Interviewer: The target is a GntR family transcriptional regulator from Actinomycetes: MTDRDFQPYRRVSPSRLRDRARSVWAADDPDRPPVVSDLVVAEEVPPPRVAEALGLDADALALVRRRVYLVEERPIQLAWTYYPAELVRESAIAEPETGPGGAYARLAELGSAPVRFREELRSRMPSHEEREVLRLGQAVPVIHVTRTAYQADDAAVEVNEMVLDAAAYVLEYHF

The starting nanobody, numbered sequentially along its chain, is: DVQLQASGGGSVQAGGSLRLSCVASQNISEFDSLGWYRQVPGSQRERVALIYEDKKKYAGSVEGRFTISRDNAKNSIYLQMNNLKPEDSAVYYCRAQGFYEYWGQGTQVTVSS

Predicted structure:
């Protein structure tokens, strides 16, 4: 499949995530579900900005899930999802398969259901590694999205760092 | 693929110093995290020193004695180890991490009493 034939993948606004009657991850494109590749699940000292966002002390570990998402065999997103390790270590979030409802269902079972989200989006040129992994064409930028999820007492429980192939996405927002 | 070549290990008496070097095959400024780890046989590899976004972090057992640094122009990461102790004896591995992690092959440090 050439880039000209690839229909942009729709990523839907997180504002819908406030609807408690619906799944936290409403389907972005239900006809083209992503395939996960290169999954790593590990406990690490997180980047300082992630530690700060999660309210972690300098030595505290985060559990990270790193993976590549592919749609129609095209890599379109790199993702690093960080959780406080002490919160999630004994849950399926720390396993290759997170189970029904995904990580947010696991967080709800732990008493830490996300109820509010914040996203920061920045456009930039990719690193050499990002260009190779996403198979980006020359001069194709990335969109770096950082989403922080907060539980009811406003403590952050998840930071999701995403690097999107800007040529492969439409970002859609509903207010 | 990123390759890392670690060097500078050796034998030294307690109280001595060594400087470890790690040369990357590509630009180290692209990585989010650069670091040194060490491992004794039969134990898990443990973190010694890291650079994240220009902040440096050290294991408590080496703080004040070891200094991590980098030279982007030479694609190199260094570990200056001062006042070495027998418990610092280990194979030392450099690590660079972007989306993937990359490890050097290790360099042996042996500190005798």
């Amino acid at each position: 499949m050439t880039d000209r034939d690839f229909q942009p993948y729709r990523r839907v606004s997180p504002s819908r995530l406030r609807d408690r009657a619906r799944s936290v991850w409403a389907a972005d494109d239900p006809d083209r579900p992503p395939v996960v590749s290169d999954l790593v699940v590990a406990e690490e000292v997180p980047p300082p900005r992630v530690a700060e966002a999660l309210g972690l002390d300098a030595d505290a570990l985060a559990l990270v899930r790193r993976r590549v998402y592919l749609v129609e065999e095209r890599p379109i997103q790199l993702a690093w999802t960080y959780y406080p390790a002490e919160l999630v270590r004994e849950s399926a979030i720390a396993e290759p398969e997170t189970g029904p409802g995904g990580a947010y269902a696991r967080l709800a079972e732990l008493g830490s259901a996300p109820v509010r989200f914040r996203e920061e989006l920045r456009s930039r040129m990719p690193s050499h590694e990002e260009r190779e992994v996403l198979r980006l064409g020359q001069a194709v930028p990335v969109i770096h999205v950082t989403r922080t999820a907060y539980q009811a007492d406003d403590a952050a429980v998840e930071v999701n760092e995403m690097v999107l192939d800007a040529a492969a996405y439409v970002l859609e927002y509903h207010f | 693929d990123v390759q890392l070549q670690a060097s500078g290990g050796g034998s030294v008496q307690a109280g001595g110093s060594l400087r470890l070097s790690c040369v990357a095959s590509q630009n180290i400024s692209e990585f989010d995290s650069l670091g040194w780890y060490r491992q004794v046989p039969g134990s898990q590899r443990e973190r010694v020193a890291l650079i994240y976004e220009d902040k440096k972090k050290y294991a408590g057992s080496v703080e004040g004695r070891f200094t991590i640094s980098r030279d982007n122009a030479k694609n190199s990461i260094y570990l200056q180890m001062n006042n070495l102790k027998p418990e610092d004896s280990a194979v030392y591995y450099c690590r660079a991490q972007g989306f993937y992690e990359y490890w050097g092959q290790g360099t042996q440090v042996t500190v005798s009493s």

Designer: None of these binders has been made or tested; all structures and binding effects are computed predictions.

Interviewer: What does Y52W do in the binder's CDR2?

Designer: It ranks far worse. Tyr52 hydrogen-bonds to the backbone of target Val45 and lies along Val45 through Pro48. The mutant cannot be placed reliably, perhaps because tryptophan is too bulky here.

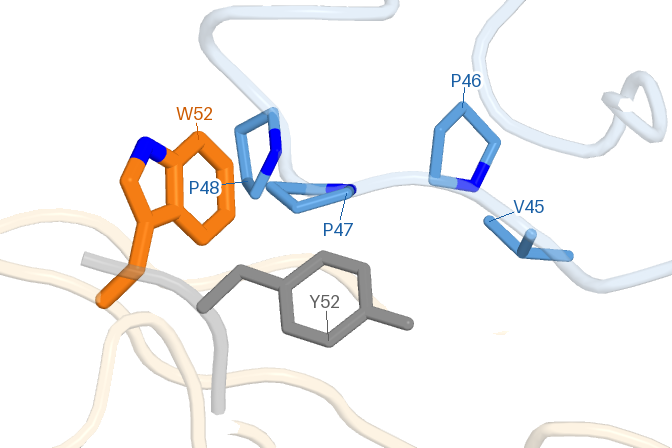
Y52W beside target Val45 through Pro48, with the old side chain gray, the new orange and target residues blue. The close-ups each come from a single predicted structure, whose polar contacts are dashed; some don't hold up in repeat predictions, and the text doesn't count them.

Interviewer: And Y100N, in CDR3?

Designer: A large predicted loss. Tyr100 hydrogen-bonds to target Asp38 and rests against Asp38 and Val133, while its backbone bonds to Glu129. Asparagine probably cannot span that space, and the binding mode becomes uncertain.

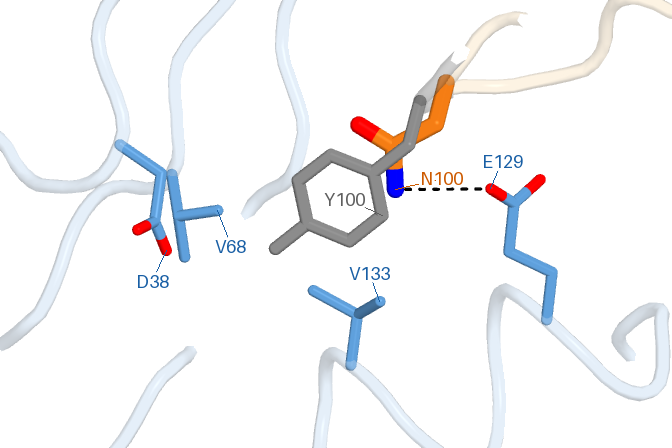
Y100N with target Asp38, Val68, Glu129 and Val133.

Interviewer: What about Q97Y, in the same loop?

Designer: It is predicted to diminish binding sharply. Gln97 hydrogen-bonds to target Glu44, whereas the mutant has no dependable placement. A rigid ring may not fit where the flexible amide does.

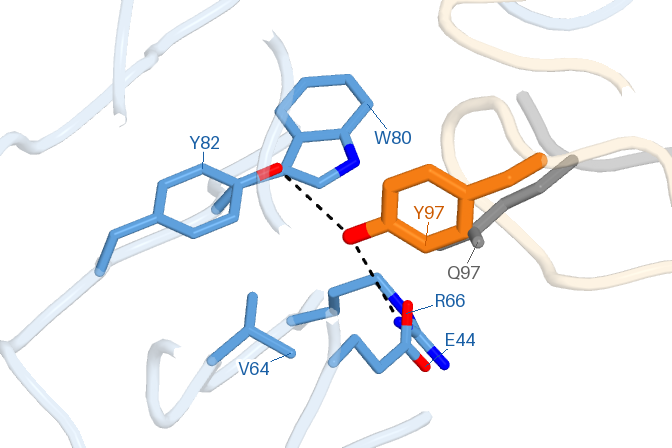
Q97Y with target Glu44, Arg66, Trp80 and Tyr82.

Interviewer: How does Q26S fare in CDR1?

Designer: It ranks about level, so the parent stays. Gln26 leans on and hydrogen-bonds to target His128. Serine makes no lasting contact, suggesting that this interaction is dispensable.

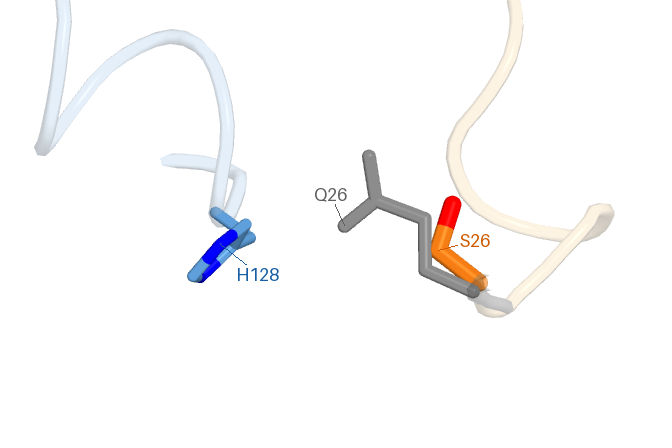
Q26S beside target His128.

Interviewer: What happens with Y100F?

Designer: The mutant ranks far worse. Phenylalanine keeps the ring but lacks the hydroxyl, and no reliable complex emerges. That suggests the hydrogen bond to target Asp38 matters, with tyrosine supplying both the reach and the polar tip.

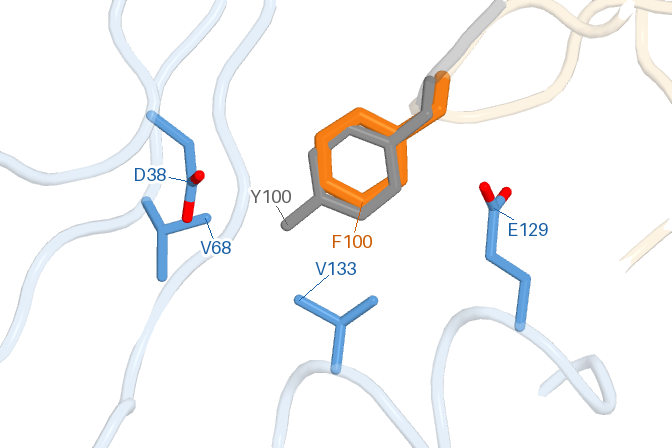
Y100F with target Asp38, Val68, Glu129 and Val133.

Interviewer: And F99Q, next door?

Designer: A much poorer predicted binder. Phe99 nestles against target Arg66, Arg67, Val68, Leu78 and Trp80, and its backbone hydrogen-bonds to Arg66 and Glu129. The mutant's placement is uncertain; polar glutamine probably cannot replace a ring on this largely nonpolar patch.

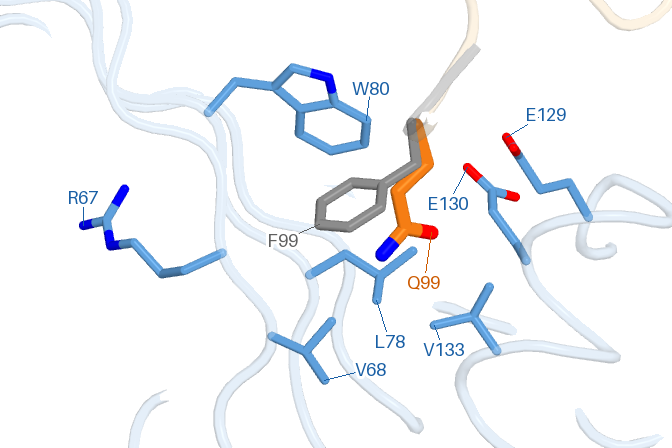
F99Q laid onto the parent's pose, with target Arg67, Val68, Leu78 and Trp80.

Interviewer: What does K57I do in CDR2?

Designer: It ranks better and becomes the parent. Lys57 hydrogen-bonds to the backbone of target Ala58, while isoleucine only grazes Val45, Ala58 and Asp59. Those contacts do not explain the gain.

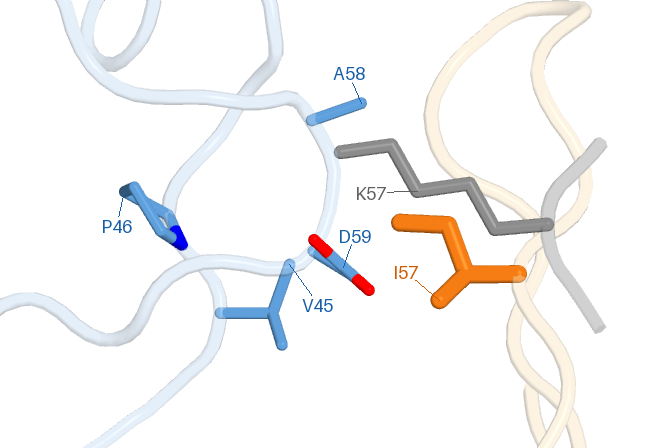
K57I with target Val45, Pro46, Ala58 and Asp59.

Interviewer: How about E30D in CDR1?

Designer: The ranking hardly moves, and Glu30 stays. It hydrogen-bonds to the backbone of target His128. The shorter aspartate merely brushes Ser127 and His128, so that bond seems unnecessary, at least with the charge retained.

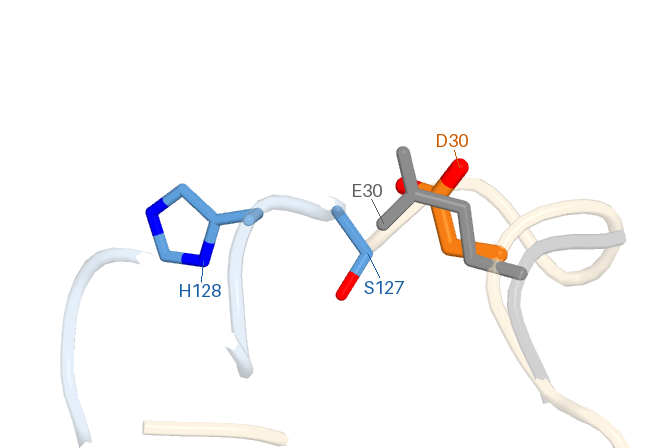
E30D beside target Ser127 and His128.

Interviewer: And G98H in CDR3?

Designer: It is predicted to boost binding and is carried forward. Gly98 scarcely reaches target Trp80 and Glu129. Histidine packs against both and Glu130, hydrogen-bonds to Glu130, and makes a backbone hydrogen bond to Trp80. Filling this space apparently outweighs a lost salt bridge between binder Arg95 and target Glu44.

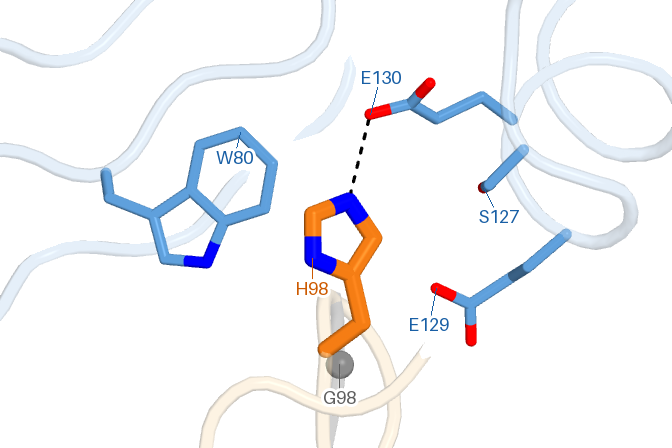
G98H with target Trp80, Ser127, Glu129 and Glu130.

Interviewer: What comes of F99D?

Designer: A large predicted loss. Phe99's seat on the target's strands gives way to an unresolved binding mode. As with glutamine, losing the ring is the likely cause, and a negative charge near target Glu129 may add to the cost.

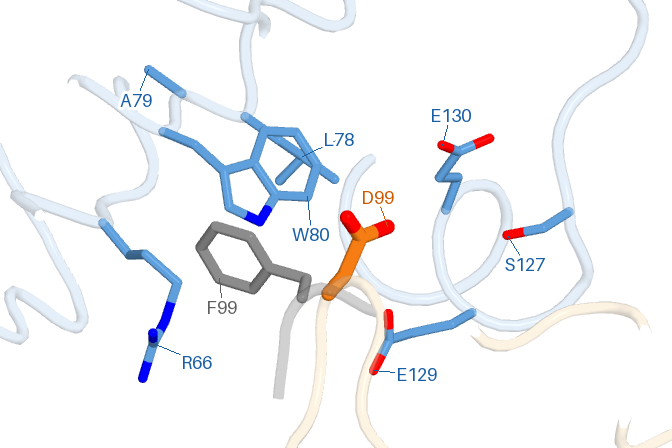
F99D laid onto the parent's pose, with target Arg66, Leu78, Trp80 and Glu129.

Interviewer: How does I57L compare?

Designer: It is essentially a tie, so Ile57 stays. Leucine settles against target Ala58, where isoleucine only skims Val45, Ala58 and Asp59. Either branched hydrophobic side chain seems acceptable.

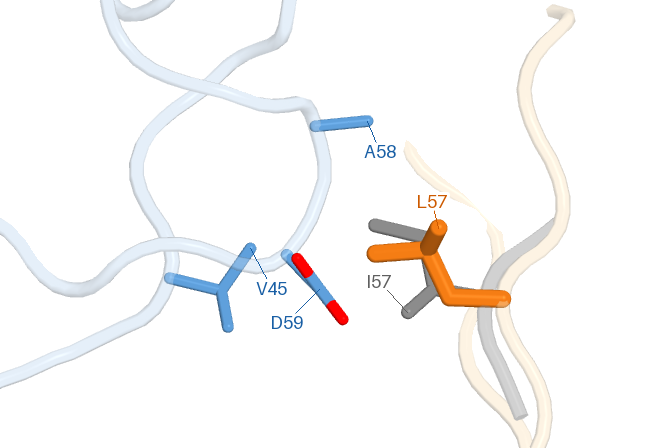
I57L with target Val45, Ala58 and Asp59.

Interviewer: What does Q26S do in this parent?

Designer: Predicted binding is again about unchanged, and the mutation is left out. Gln26 rests on target His128 here, and serine gives up that contact at no evident cost.

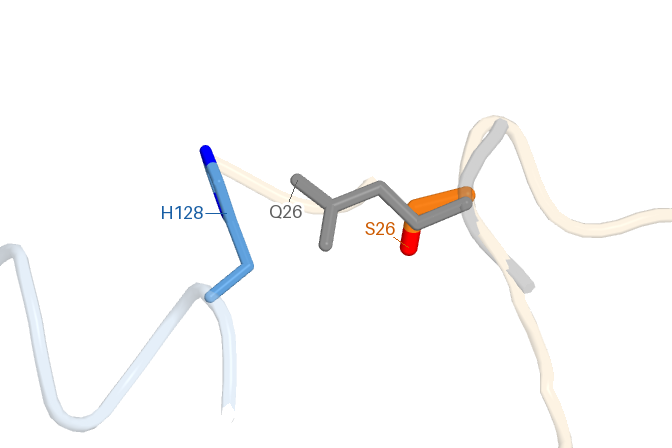
Q26S next to target His128.

Interviewer: And E53Y in CDR2?

Designer: That makes a poorer predicted binder. Glu53 touches target Pro48 and forms a salt bridge with Arg49. Tyrosine lies against Pro47 and Pro48 without the bridge, so either the lost charge or the added bulk could be responsible.

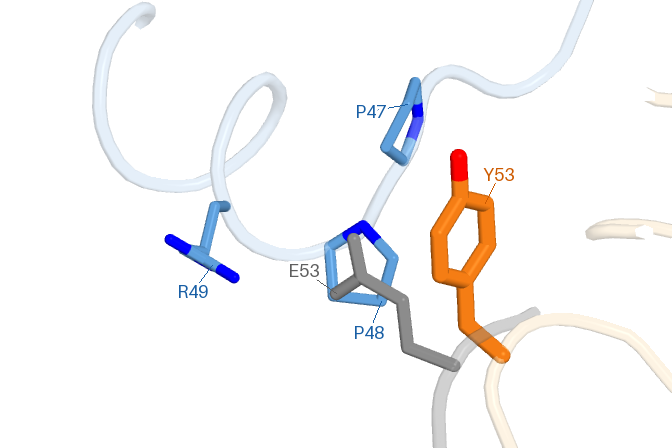
E53Y with target Pro47, Pro48 and Arg49.

Interviewer: What about Y102R, at the end of CDR3?

Designer: It ranks alongside the parent and is not kept. A hydrogen bond to target Glu129 becomes a salt bridge. Binder Arg47 and Leu50 now meet target Val45, and binder Arg95 regains its bridge to Glu44, but binder His98 stops packing against Glu129. These shifts may cancel out.

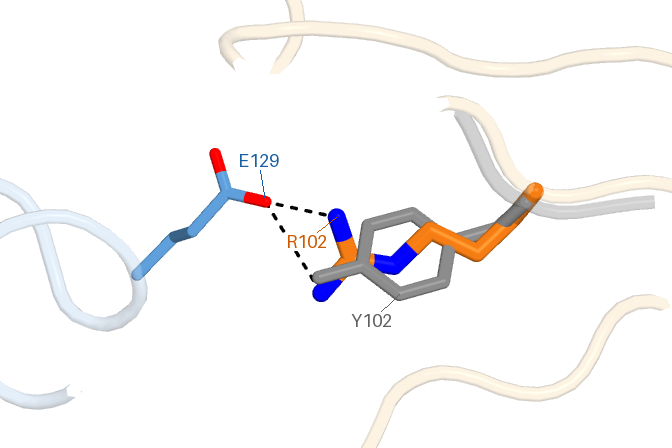
Y102R beside target Glu129.

Interviewer: How does E53D fare?

Designer: There is no appreciable predicted change, so Glu53 stays. Aspartate loses hold of target Pro48 and Arg49, while binder Leu50 gains contact with target Val45 and binder Arg95 bridges to Glu44. The Arg49 bridge therefore looks replaceable, and its loss alone may not explain the tyrosine result.

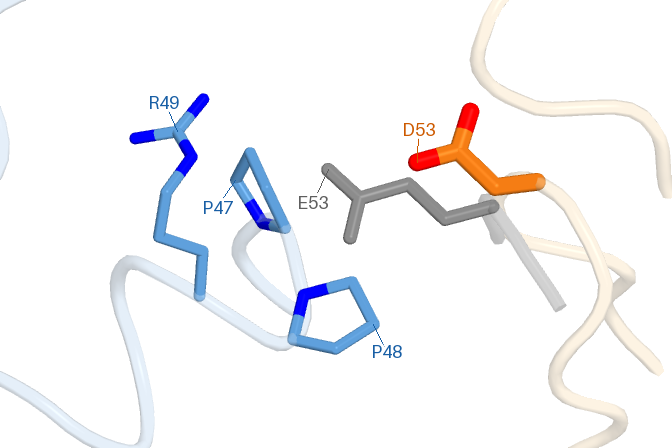
E53D with target Pro47, Pro48 and Arg49.

Interviewer: And Y52V?

Designer: A predicted gain, giving a new parent. Tyr52 by now lies against target Pro46, Pro47 and Pro48, and valine keeps the latter two. Binder Leu50, Glu53 and Ile57 gain packing on target Val45, Pro47 and Asp59 respectively, though binder Lys55 leaves Pro48. A smaller residue may let the loop sit closer, which would also fit the tryptophan result.

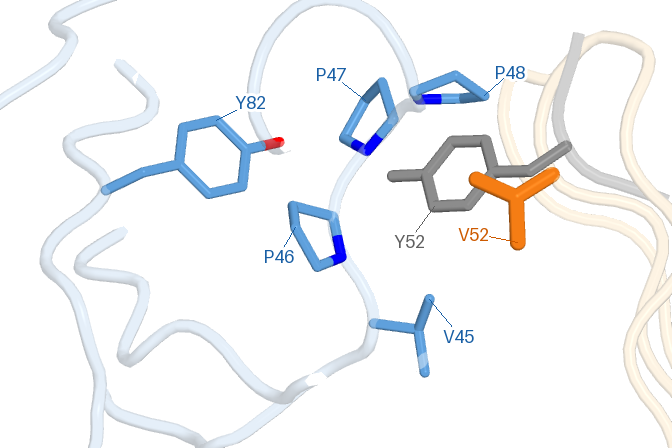
Y52V with target Val45 through Pro48 and Tyr82.

Interviewer: What does E30P do?

Designer: It ranks worse. Proline keeps Glu30's contact with target Ser127 but loses the hydrogen bond to the His128 backbone, and binder Ile57 comes off target Asp59. Since aspartate sheds that bond harmlessly, the lost charge or a stiffened loop is a likelier cause.

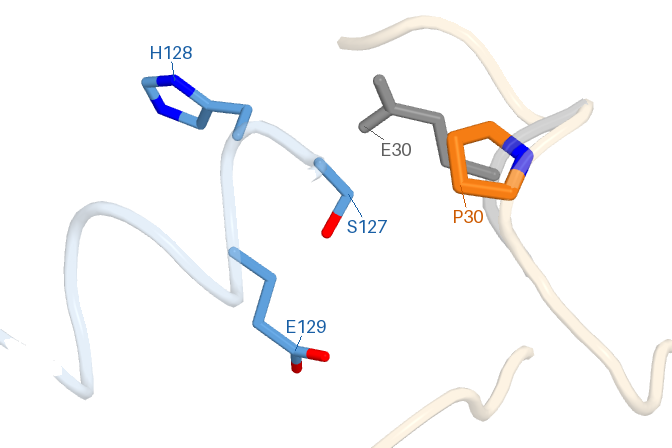
E30P with target Ser127, His128 and Glu129.

Interviewer: And E30Y?

Designer: This mutation is predicted to diminish binding greatly. Tyrosine lies against target Ser127 and His128 without the hydrogen bond. The contacts do not explain so large a loss, though the position seems to prefer an acid.

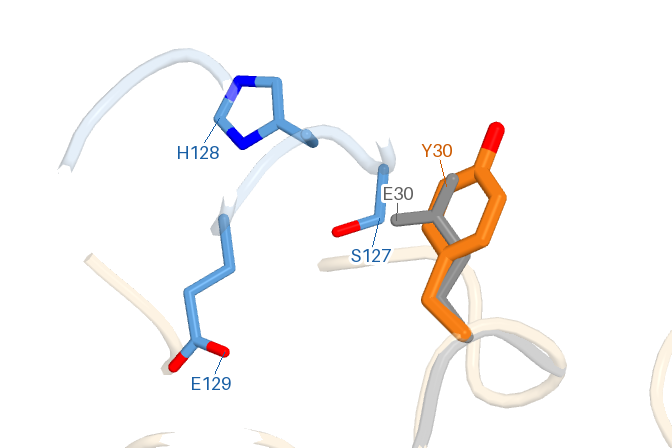
E30Y with target Ser127, His128 and Glu129.

Interviewer: Which design ranks best overall?

Designer: The one carrying Y52V, K57I and G98H, which ranks far better than the start and has a confidently predicted interface: DVQLQASGGGSVQAGGSLRLSCVASQNISEFDSLGWYRQVPGSQRERVALIVEDKKIYAGSVEGRFTISRDNAKNSIYLQMNNLKPEDSAVYYCRAQHFYEYWGQGTQVTVSS

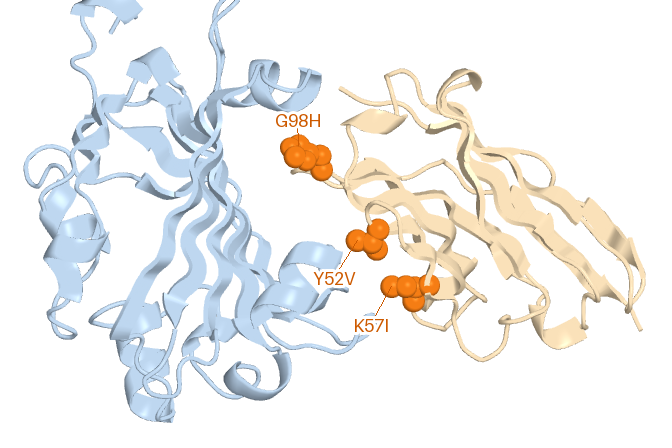
The final complex, with the target pale blue, the binder pale orange and the Y52V, K57I and G98H side chains as orange spheres.

Interviewer: What does this target want from a binder?

Designer: The predictions favor a CDR3 core of three rings: His98 against target Trp80 and Glu130, Phe99 on the strand patch around target Val68 and Leu78, and Tyr100 with its hydroxyl available to target Asp38. In CDR2, they favor a compact valine at 52 against the target's prolines and a branched hydrophobic residue at 57. Acids of either length suit binder positions 30 and 53, while 26 tolerates serine and 102 arginine.

They argue against polar or acidic replacements for binder Phe99, removing the ring or hydroxyl of Tyr100, tryptophan at 52, proline at 30, and tyrosine at 30, 53 or 97.